Recognition of an archaeal RelE/ParE family toxin by a nanobody

A site built from short strands, loops and the end of a helix poses a mixed chemical problem: backbone groups, nonpolar side chains and charges lie side by side, and a partner must compensate for the water it displaces from them. The target here, an archaeal RelE/ParE family toxin from a type II toxin-antitoxin system, presents such a site to a nanobody of 125 residues. All structures and outcomes described are computed predictions, untested by experiment.

Target sequence: MAKIREILGDNISFEGHFNTVFDSLKENRQQQIINWVRNCKEGKTMAISSDRIKDLLGFILRFRDTNFRIILTKKKNEYFIALFLDKHKYYENERRKLGI

Starting nanobody: EVQLVESGGRLVRTGGSLRLSCAASGYTFSRYAMGWFRQAPGKEREVVAAIDRNGDFTWYADSVKGRFTISRDNAKNTVYLQMNSLKPEDTAVYYCARAKVPNHFTNVEESYDYWGQGTQVTVSS

This is the structural model for those sequences.
């Protein structure tokens, strides 16, 4: 978490369950997420331009062997990050709401 | 057939300005991000700037930030690169390119699948 704030600055908001789940992950998984956040900041990942919300980019991280997903959004200079433990129910609804 | 045609490349003096255009056809232009890339003699092609499908987000290489501006006009199916304060190291063939996937935005060259033939920009001392 501290490293994510280091990368994205003070304009990052964490969805309420994110920190608890992130802290429970093994160190190598945490590092994969941190590296992914850095790559998103640097434009090295695939961002999705929202078709529903003006000025919103979405970034999605998934792992091959798990159902959890991470959504990072950028709107203007503000970031928001959320982790979803069930890709079908809450994740798909959030994607529809965000238009990504 | 997807076609991308660059124009506007020419010889200019150091400190000069130049506007490149890329006319797109054969697909729904407004669904795709676009990028400008360049390749100098003996060097690998590099990303210069990228713009998302609506023009809401842009990305620039550090070497051109503050001097170059990418823009688009979805009504004219055209993407532009305004180049100011040109330097000899900006000498290159400039290419426009279309992102592989609708709605995706990235600065990664491998994520672009259609390319123009290029336009030569030469900046003299």
């Amino acid at each position: 978490m501290a490293k994510i704030r280091e990368i994205l600055g003070d304009n990052i908001s964490f969805e309420g369950h994110f920190n608890t789940v992130f802290d429970s992950l093994k160190e190598n998984r945490q590092q994969q997420i941190i590296n992914w956040v850095r790559n998103c900041k640097e434009g090295k990942t695939m961002a999705i331009s929202s078709d529903r919300i003006k000025d919103l980019l979405g970034f999605i991280l998934r792992f091959r062997d798990t159902n959890f997903r991470i959504i990072l959004t950028k709107k203007k200079n503000e970031y928001f990050i959320a982790l979803f433990l069930d890709k079908h129910k809450y994740y798909e609804n959030e994607r529809r709401k965000l238009g990504i | 057939e997807v076609q991308l045609v660059e124009s506007g490349g020419r010889l200019v003096r150091t400190g000069g300005s130049l506007r490149l255009s890329c006319a797109a056809s054969g697909y729904t232009f407004s669904r795709y991000a676009m990028g400008w890339f360049r390749q100098a003699p003996g060097k690998e092609r590099e990303v210069v700037a990228a713009i998302d499908r609506n023009g809401d987000f842009t990305w620039y290489a550090d070497s051109v930030k503050g001097r170059f501006t990418i823009s688009r006009d979805n009504a004219k199916n055209t993407v532009y690169l305004q180049m100011n304060s040109l330097k000899p190291e900006d000498t290159a063939v400039y290419y426009c390119a279309r992102a592989k996937v609708p709605n995706h935005f990235t600065n990664v060259e491998e994520s672009y699948d259609y390319w123009g033939q290029g336009t030569q920009v030469t900046v003299s001392s």

Residues are numbered sequentially along each chain, without an antibody scheme, and every change is made in the binder. Initially, its CDR2 loop meets target Ser49, Lys54 to Leu57 and Lys74, while CDR3 follows the target from Glu42 to Ser49.

Following Asp56→Val, the complex is predicted to be far more stable. The binder's aspartate forms a salt bridge with target Lys54 but sits close to the like charge of target Asp55. Valine simply rests against Asp55, so relief of repulsion probably outweighs the lost ion pair. This variant becomes the working design.

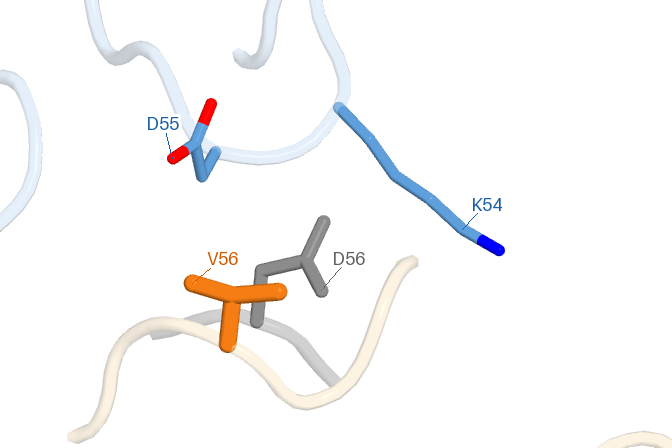
Asp56→Val beside target Lys54 and Asp55, with the old side chain gray, the new one orange and target residues blue. In every panel, a dashed line is a polar contact in that particular model; some don't hold up in repeat predictions, and the text doesn't count them.

If Phe105→Asn is introduced into CDR3, the target is expected to find the binder a looser partner. Asparagine keeps the backbone hydrogen bond to target Ala47 and adds bonds to Ala47 and Ser49, but gives up the ring's contact with target Leu57, and several CDR2 contacts disappear. The polar gains apparently fail to repay these losses, and phenylalanine stays.

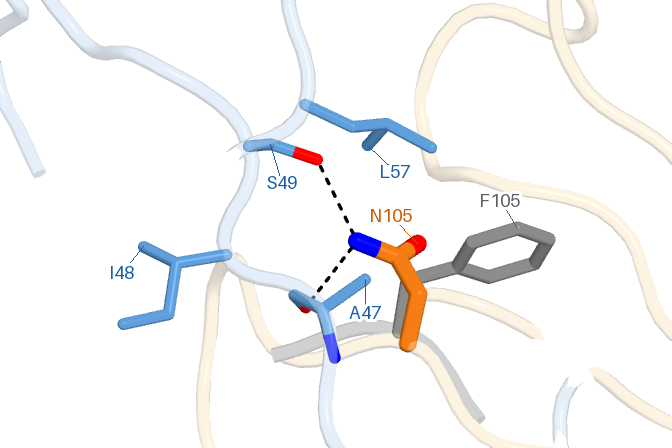
Phe105→Asn near target Ala47, Ser49 and Leu57.

The Phe57→Ile variant is predicted to bind far less tightly than the working design. This CDR2 ring lies against target Asp55, Leu56, Leu57 and Lys74, and with isoleucine no reliable binding arrangement emerges. Nonpolar character alone seems insufficient here.

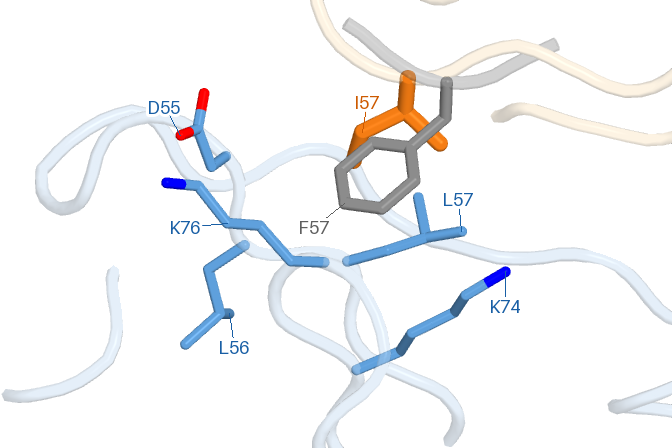
Phe57→Ile among target Asp55, Leu56, Leu57 and Lys74.

Asp52→Ile makes modelled binding far weaker and leaves the binder's placement uncertain. The CDR2 aspartate hydrogen-bonds to target Ser49. Isoleucine's side chain cannot do so, and its branched bulk may also disturb the loop.

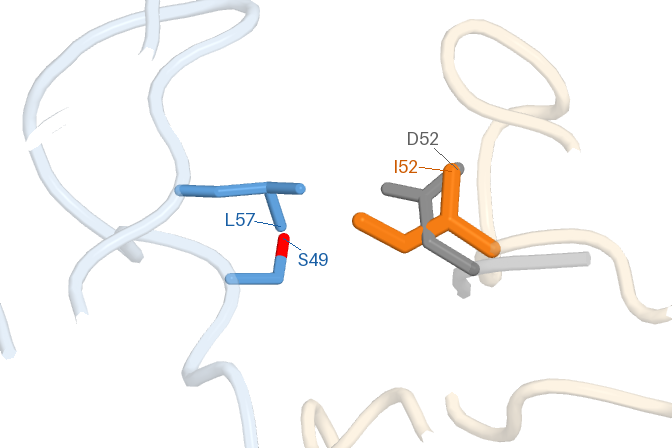
Asp52→Ile near target Ser49 and Leu57.

Following Arg53→Ser and Phe57→Val, the computed complex is far less stable and has no dependable geometry. Binder Arg53 ordinarily touches target Ser49 and bonds to the backbone of Ser50. Both replacements shorten CDR2 side chains that reach the target, and their costs cannot be separated.

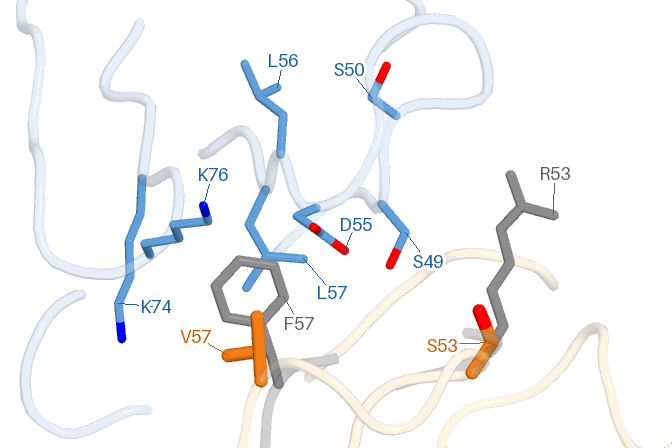
Arg53→Ser and Phe57→Val with target Ser49, Ser50, Leu57 and Lys74.

With Phe57→Glu and His104→Val built in, the binder is expected to be a far looser partner, and it cannot be placed reliably. Glutamate would bring charge to where the ring covers target Leu56 and Leu57, a plausible penalty, while valine replaces a CDR3 histidine that leans on target Met46.

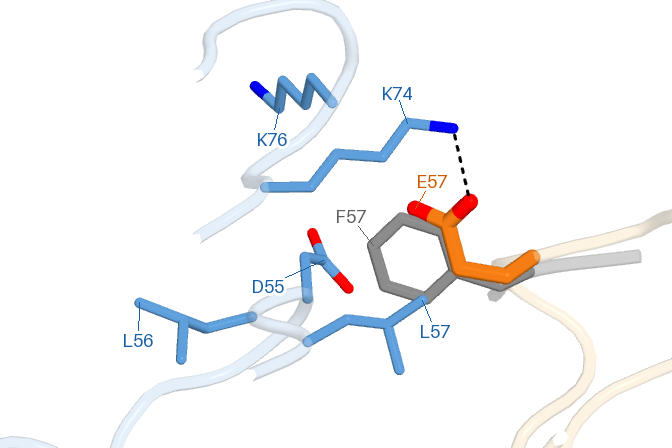
Phe57→Glu beside target Asp55, Leu56, Leu57 and Lys74.

The variant carrying Asn54→Glu and His104→Asp binds far less tightly in prediction, with no settled orientation. In the working design, binder Asn54 touches target Lys54 and bonds to its backbone. Disturbing that contact could be costly, as could setting a carboxylate against target Met46.

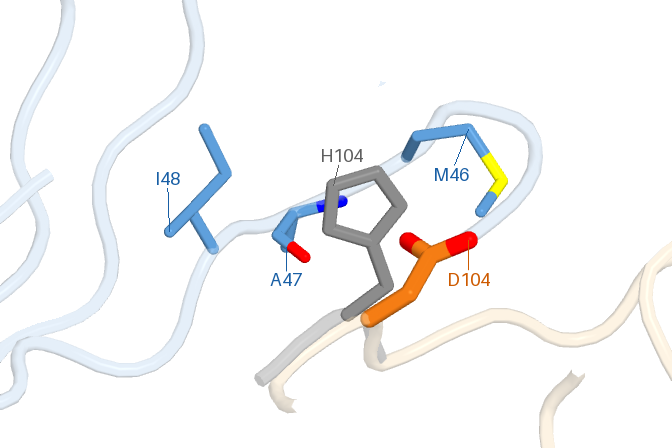
His104→Asp laid onto the earlier pose, near target Met46, Ala47 and Ile48.

Together, Asn54→Asp and Phe57→Met make predicted binding far weaker. Aspartate lacks the amide's hydrogen-bond donor near target Lys54, and methionine offers target Leu57 a flexible chain in place of a flat ring. Either may matter, but there is no trustworthy structure to decide.

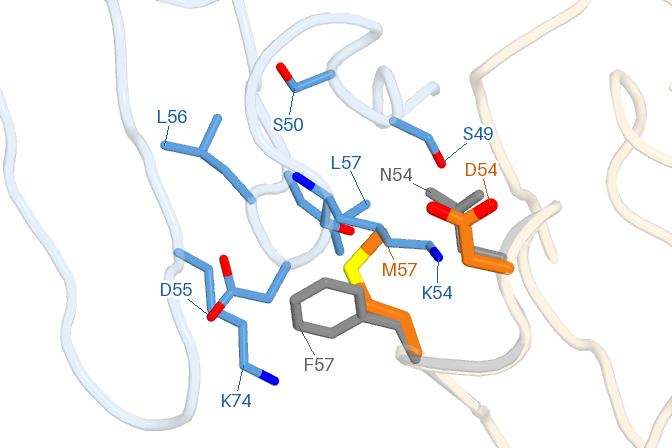
Asn54→Asp and Phe57→Met laid onto the earlier pose, near target Lys54, Leu57 and Lys74.

Following His104→Ile and Val108→Asn, the modelled complex is about equally stable. Isoleucine keeps contact with target Met46 and reaches Ile48, whereas asparagine only grazes target Lys44, against which valine rests. Binder Thr106 and Ser111 also lose touch with Met46. Gains and losses may cancel, and the working design is unchanged.

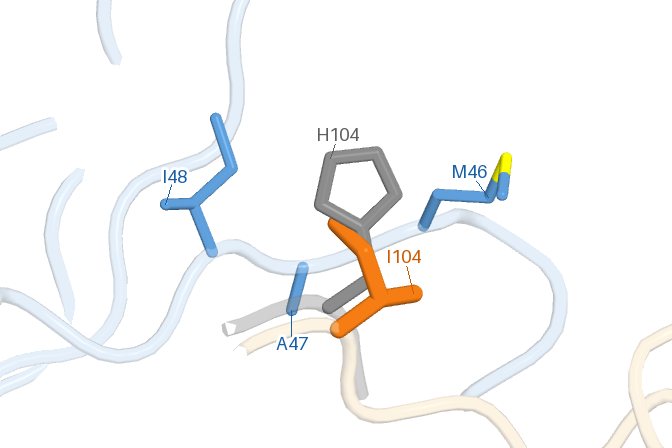
His104→Ile beside target Met46, Ala47 and Ile48.

If Phe105→His and Thr106→Leu are introduced, the target is predicted to find a far looser partner, of uncertain placement. Binder Thr106 hydrogen-bonds to the backbone of target Gly43 and Thr45. The pair removes a hydroxyl from that polar setting and puts a more polar ring by target Leu57, possibly a mismatch on both sides.

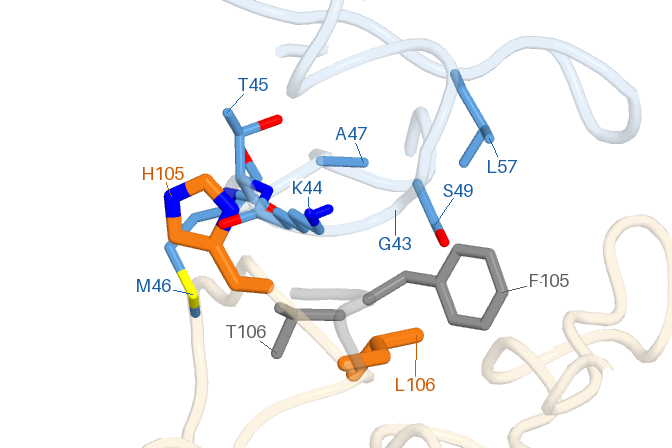
Phe105→His and Thr106→Leu laid onto the earlier pose, with target Gly43, Thr45, Ala47 and Leu57.

The variant with Phe57→Gln and Asn103→Arg is computed to bind less tightly than the working design. Arginine preserves the CDR3 backbone bond to target Ser49, and adds a salt bridge to target Asp51 and bonds to the backbone of Ser49 and Gly99. Of the ring's partners, however, glutamine retains only target Leu57, and binder Asp52 and Arg53 lose hydrogen bonds. Arginine may soften the loss, but it is never tested alone.

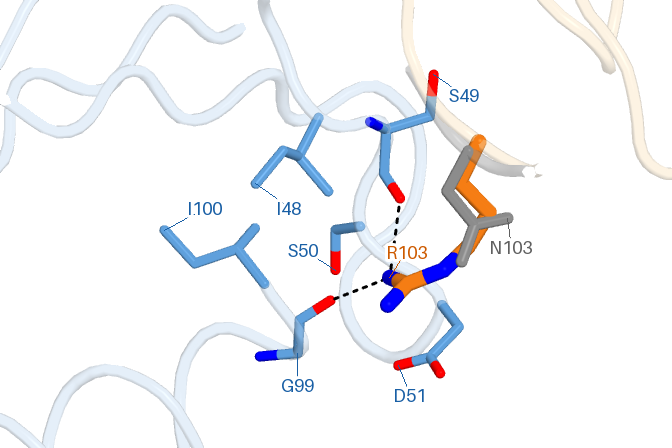
Asn103→Arg among target Ser49, Asp51 and Gly99.

Asn103→Val with His104→Pro makes expected binding far weaker, and no clear arrangement is found. Binder residues 103 and 105 pair with the backbone of target Ser49 and Ala47, so a branched residue followed by a constrained proline might distort this stretch.

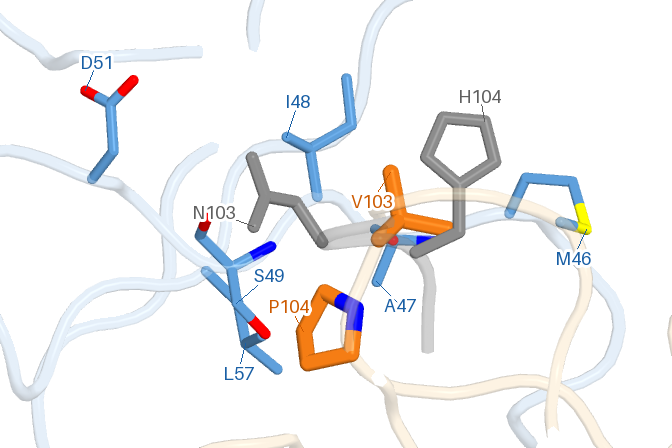
Asn103→Val and His104→Pro laid onto the earlier pose, along target Met46 to Ser49.

After Phe57→Val and Asn107→Gln, the predicted complex is far less stable and poorly defined. Binder Asn107 bonds to the backbone of target Glu42 and Gly43. The longer glutamine may fit badly there, although removal of the ring could suffice to explain the result.

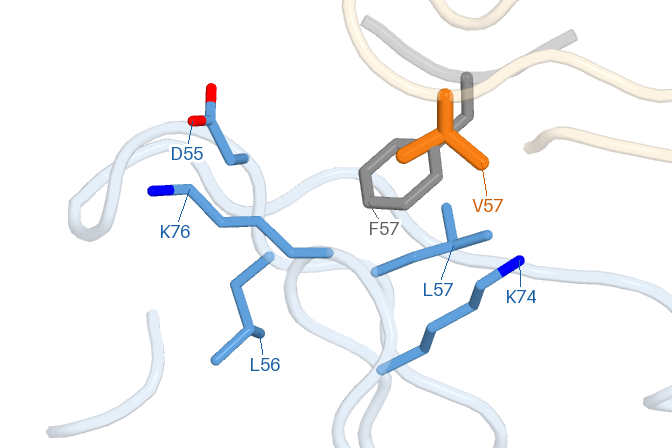
Phe57→Val near target Asp55, Leu56, Leu57 and Lys74.

With Asn54→Trp and Val56→Ala built in, the binder is predicted to be a tighter partner. Tryptophan maintains contact with target Lys54 and bonds to the backbone of target Ser50, a bond that binder Arg53 gives up. Alanine only brushes target Lys54 and Asp55. The broad indole plausibly suits the lysine's hydrocarbon stem, and both changes enter the working design.

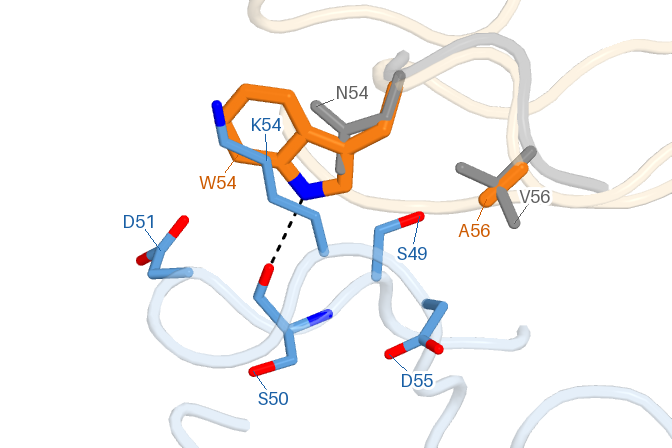
Asn54→Trp and Val56→Ala beside target Ser50, Lys54 and Asp55.

The Trp54→Asn variant is modelled to bind far less tightly than this working design. The restored asparagine makes no persistent contact, and binder Arg53 and Asn103 lose their links to target Asp51. This single change isolates the value of tryptophan, at least alongside binder Ala56.

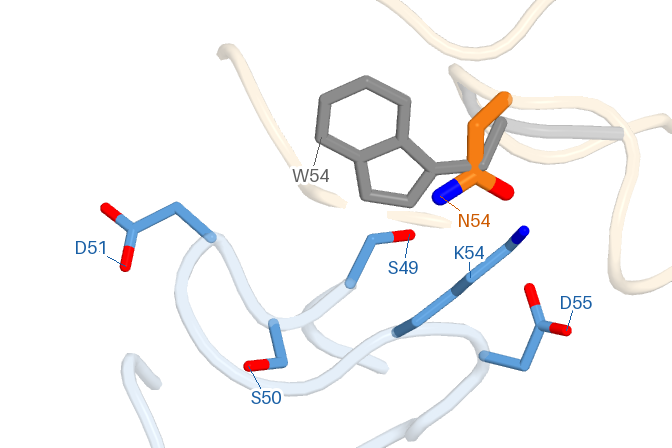
Trp54→Asn near target Ser50, Asp51 and Lys54.

Ala56→Asp with Phe57→Asp makes computed binding far weaker. The binder adopts a different pose, in which its Asp56 pairs with target Arg62 and its Asp57 with target Arg69 and Arg95. Loss of the ring and repulsion from target Asp55 probably disfavor the original site, and the new salt bridges do not compensate.

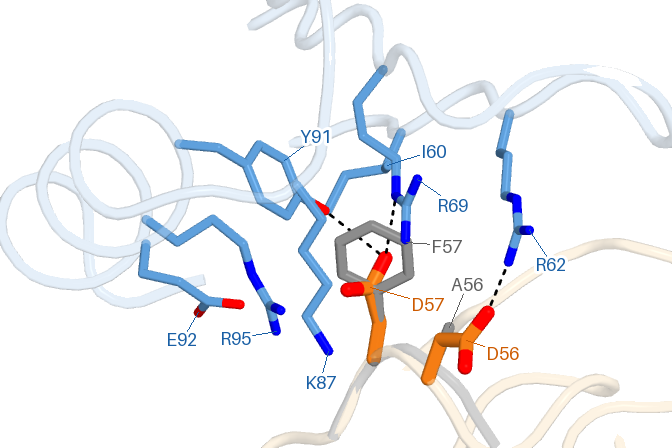
Ala56→Asp and Phe57→Asp, with the old binder laid onto the new pose, near target Arg62, Arg69, Tyr91 and Arg95.

Following Trp54→Gln and Phe57→Tyr, the complex is expected to be far less stable. Tyrosine keeps most of the ring's contacts and bonds to the backbone of target Asp55 and Lys76. Glutamine, however, scarcely reaches the target, and the binder's links to target Asp51 vanish. Since replacing tryptophan alone is costly, tyrosine need not be at fault.

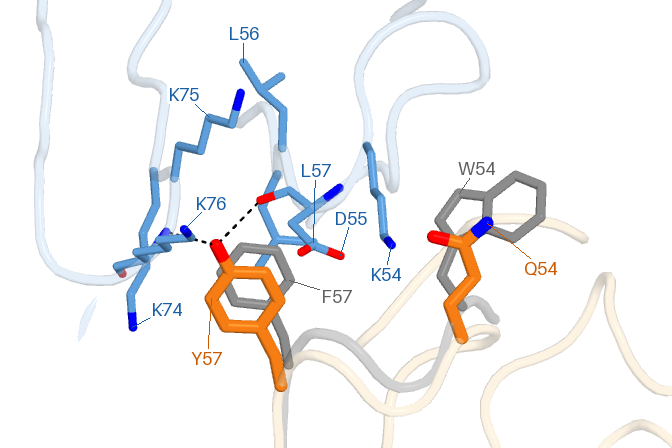
Trp54→Gln and Phe57→Tyr with target Lys54, Asp55, Leu57, Lys74 and Lys76.

If Ala99→Leu and Ser111→Tyr are introduced into CDR3, the target is predicted to find the binder a tighter partner. Leucine reaches target Met46, which alanine does not steadily touch, and tyrosine keeps serine's contact there. Binder Val101 joins them and binder His104 reaches target Ile48, although hydrogen bonds from binder Asp52 to target Ser49 and from binder Asn103 to target Asp51 lapse. Fuller enclosure of the methionine probably explains the joint gain, and both changes are kept.

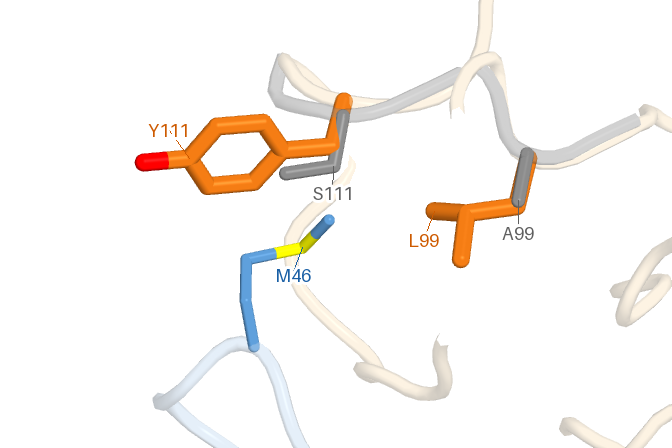
Ala99→Leu and Ser111→Tyr around target Met46.

The best design overall differs from the start by Trp54, Ala56, Leu99 and Tyr111. Its interface is confidently modelled, and its predicted binding is far stronger than that of the starting nanobody.

Final sequence: EVQLVESGGRLVRTGGSLRLSCAASGYTFSRYAMGWFRQAPGKEREVVAAIDRWGAFTWYADSVKGRFTISRDNAKNTVYLQMNSLKPEDTAVYYCARLKVPNHFTNVEEYYDYWGQGTQVTVSS

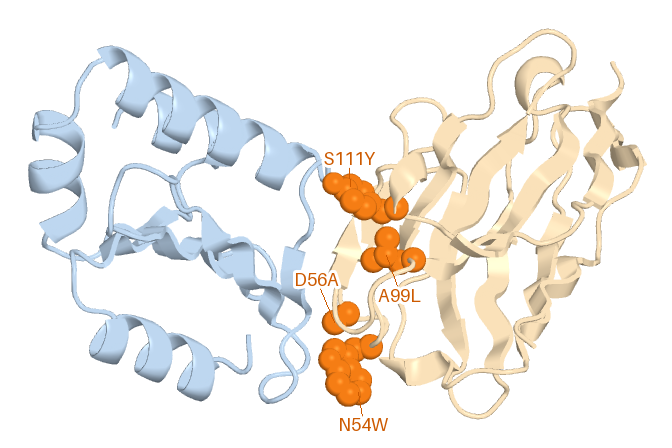
The final complex, with the target pale blue, the binder pale orange and side chains that differ from the start as orange spheres.

The predictions favor a binder whose CDR2 presents broad rings: Phe57 against target Asp55, Leu56, Leu57 and Lys74, and Trp54 against target Lys54. Between them, binder position 56 does best small and uncharged. In CDR3 they favor backbone pairing through binder residues 103, 105 and 107, with phenylalanine at 105 covering target Leu57 and threonine at 106 bonding to the target backbone. Larger, mostly nonpolar side chains at binder positions 99 and 111, tested only together, suit target Met46.

They disfavor nonaromatic replacements at binder position 57, isoleucine at 52, a small polar side chain at 105, and acidic groups near target Asp55. At this site, added hydrogen bonds and salt bridges are not predicted to make up for the loss of a well-seated aromatic ring.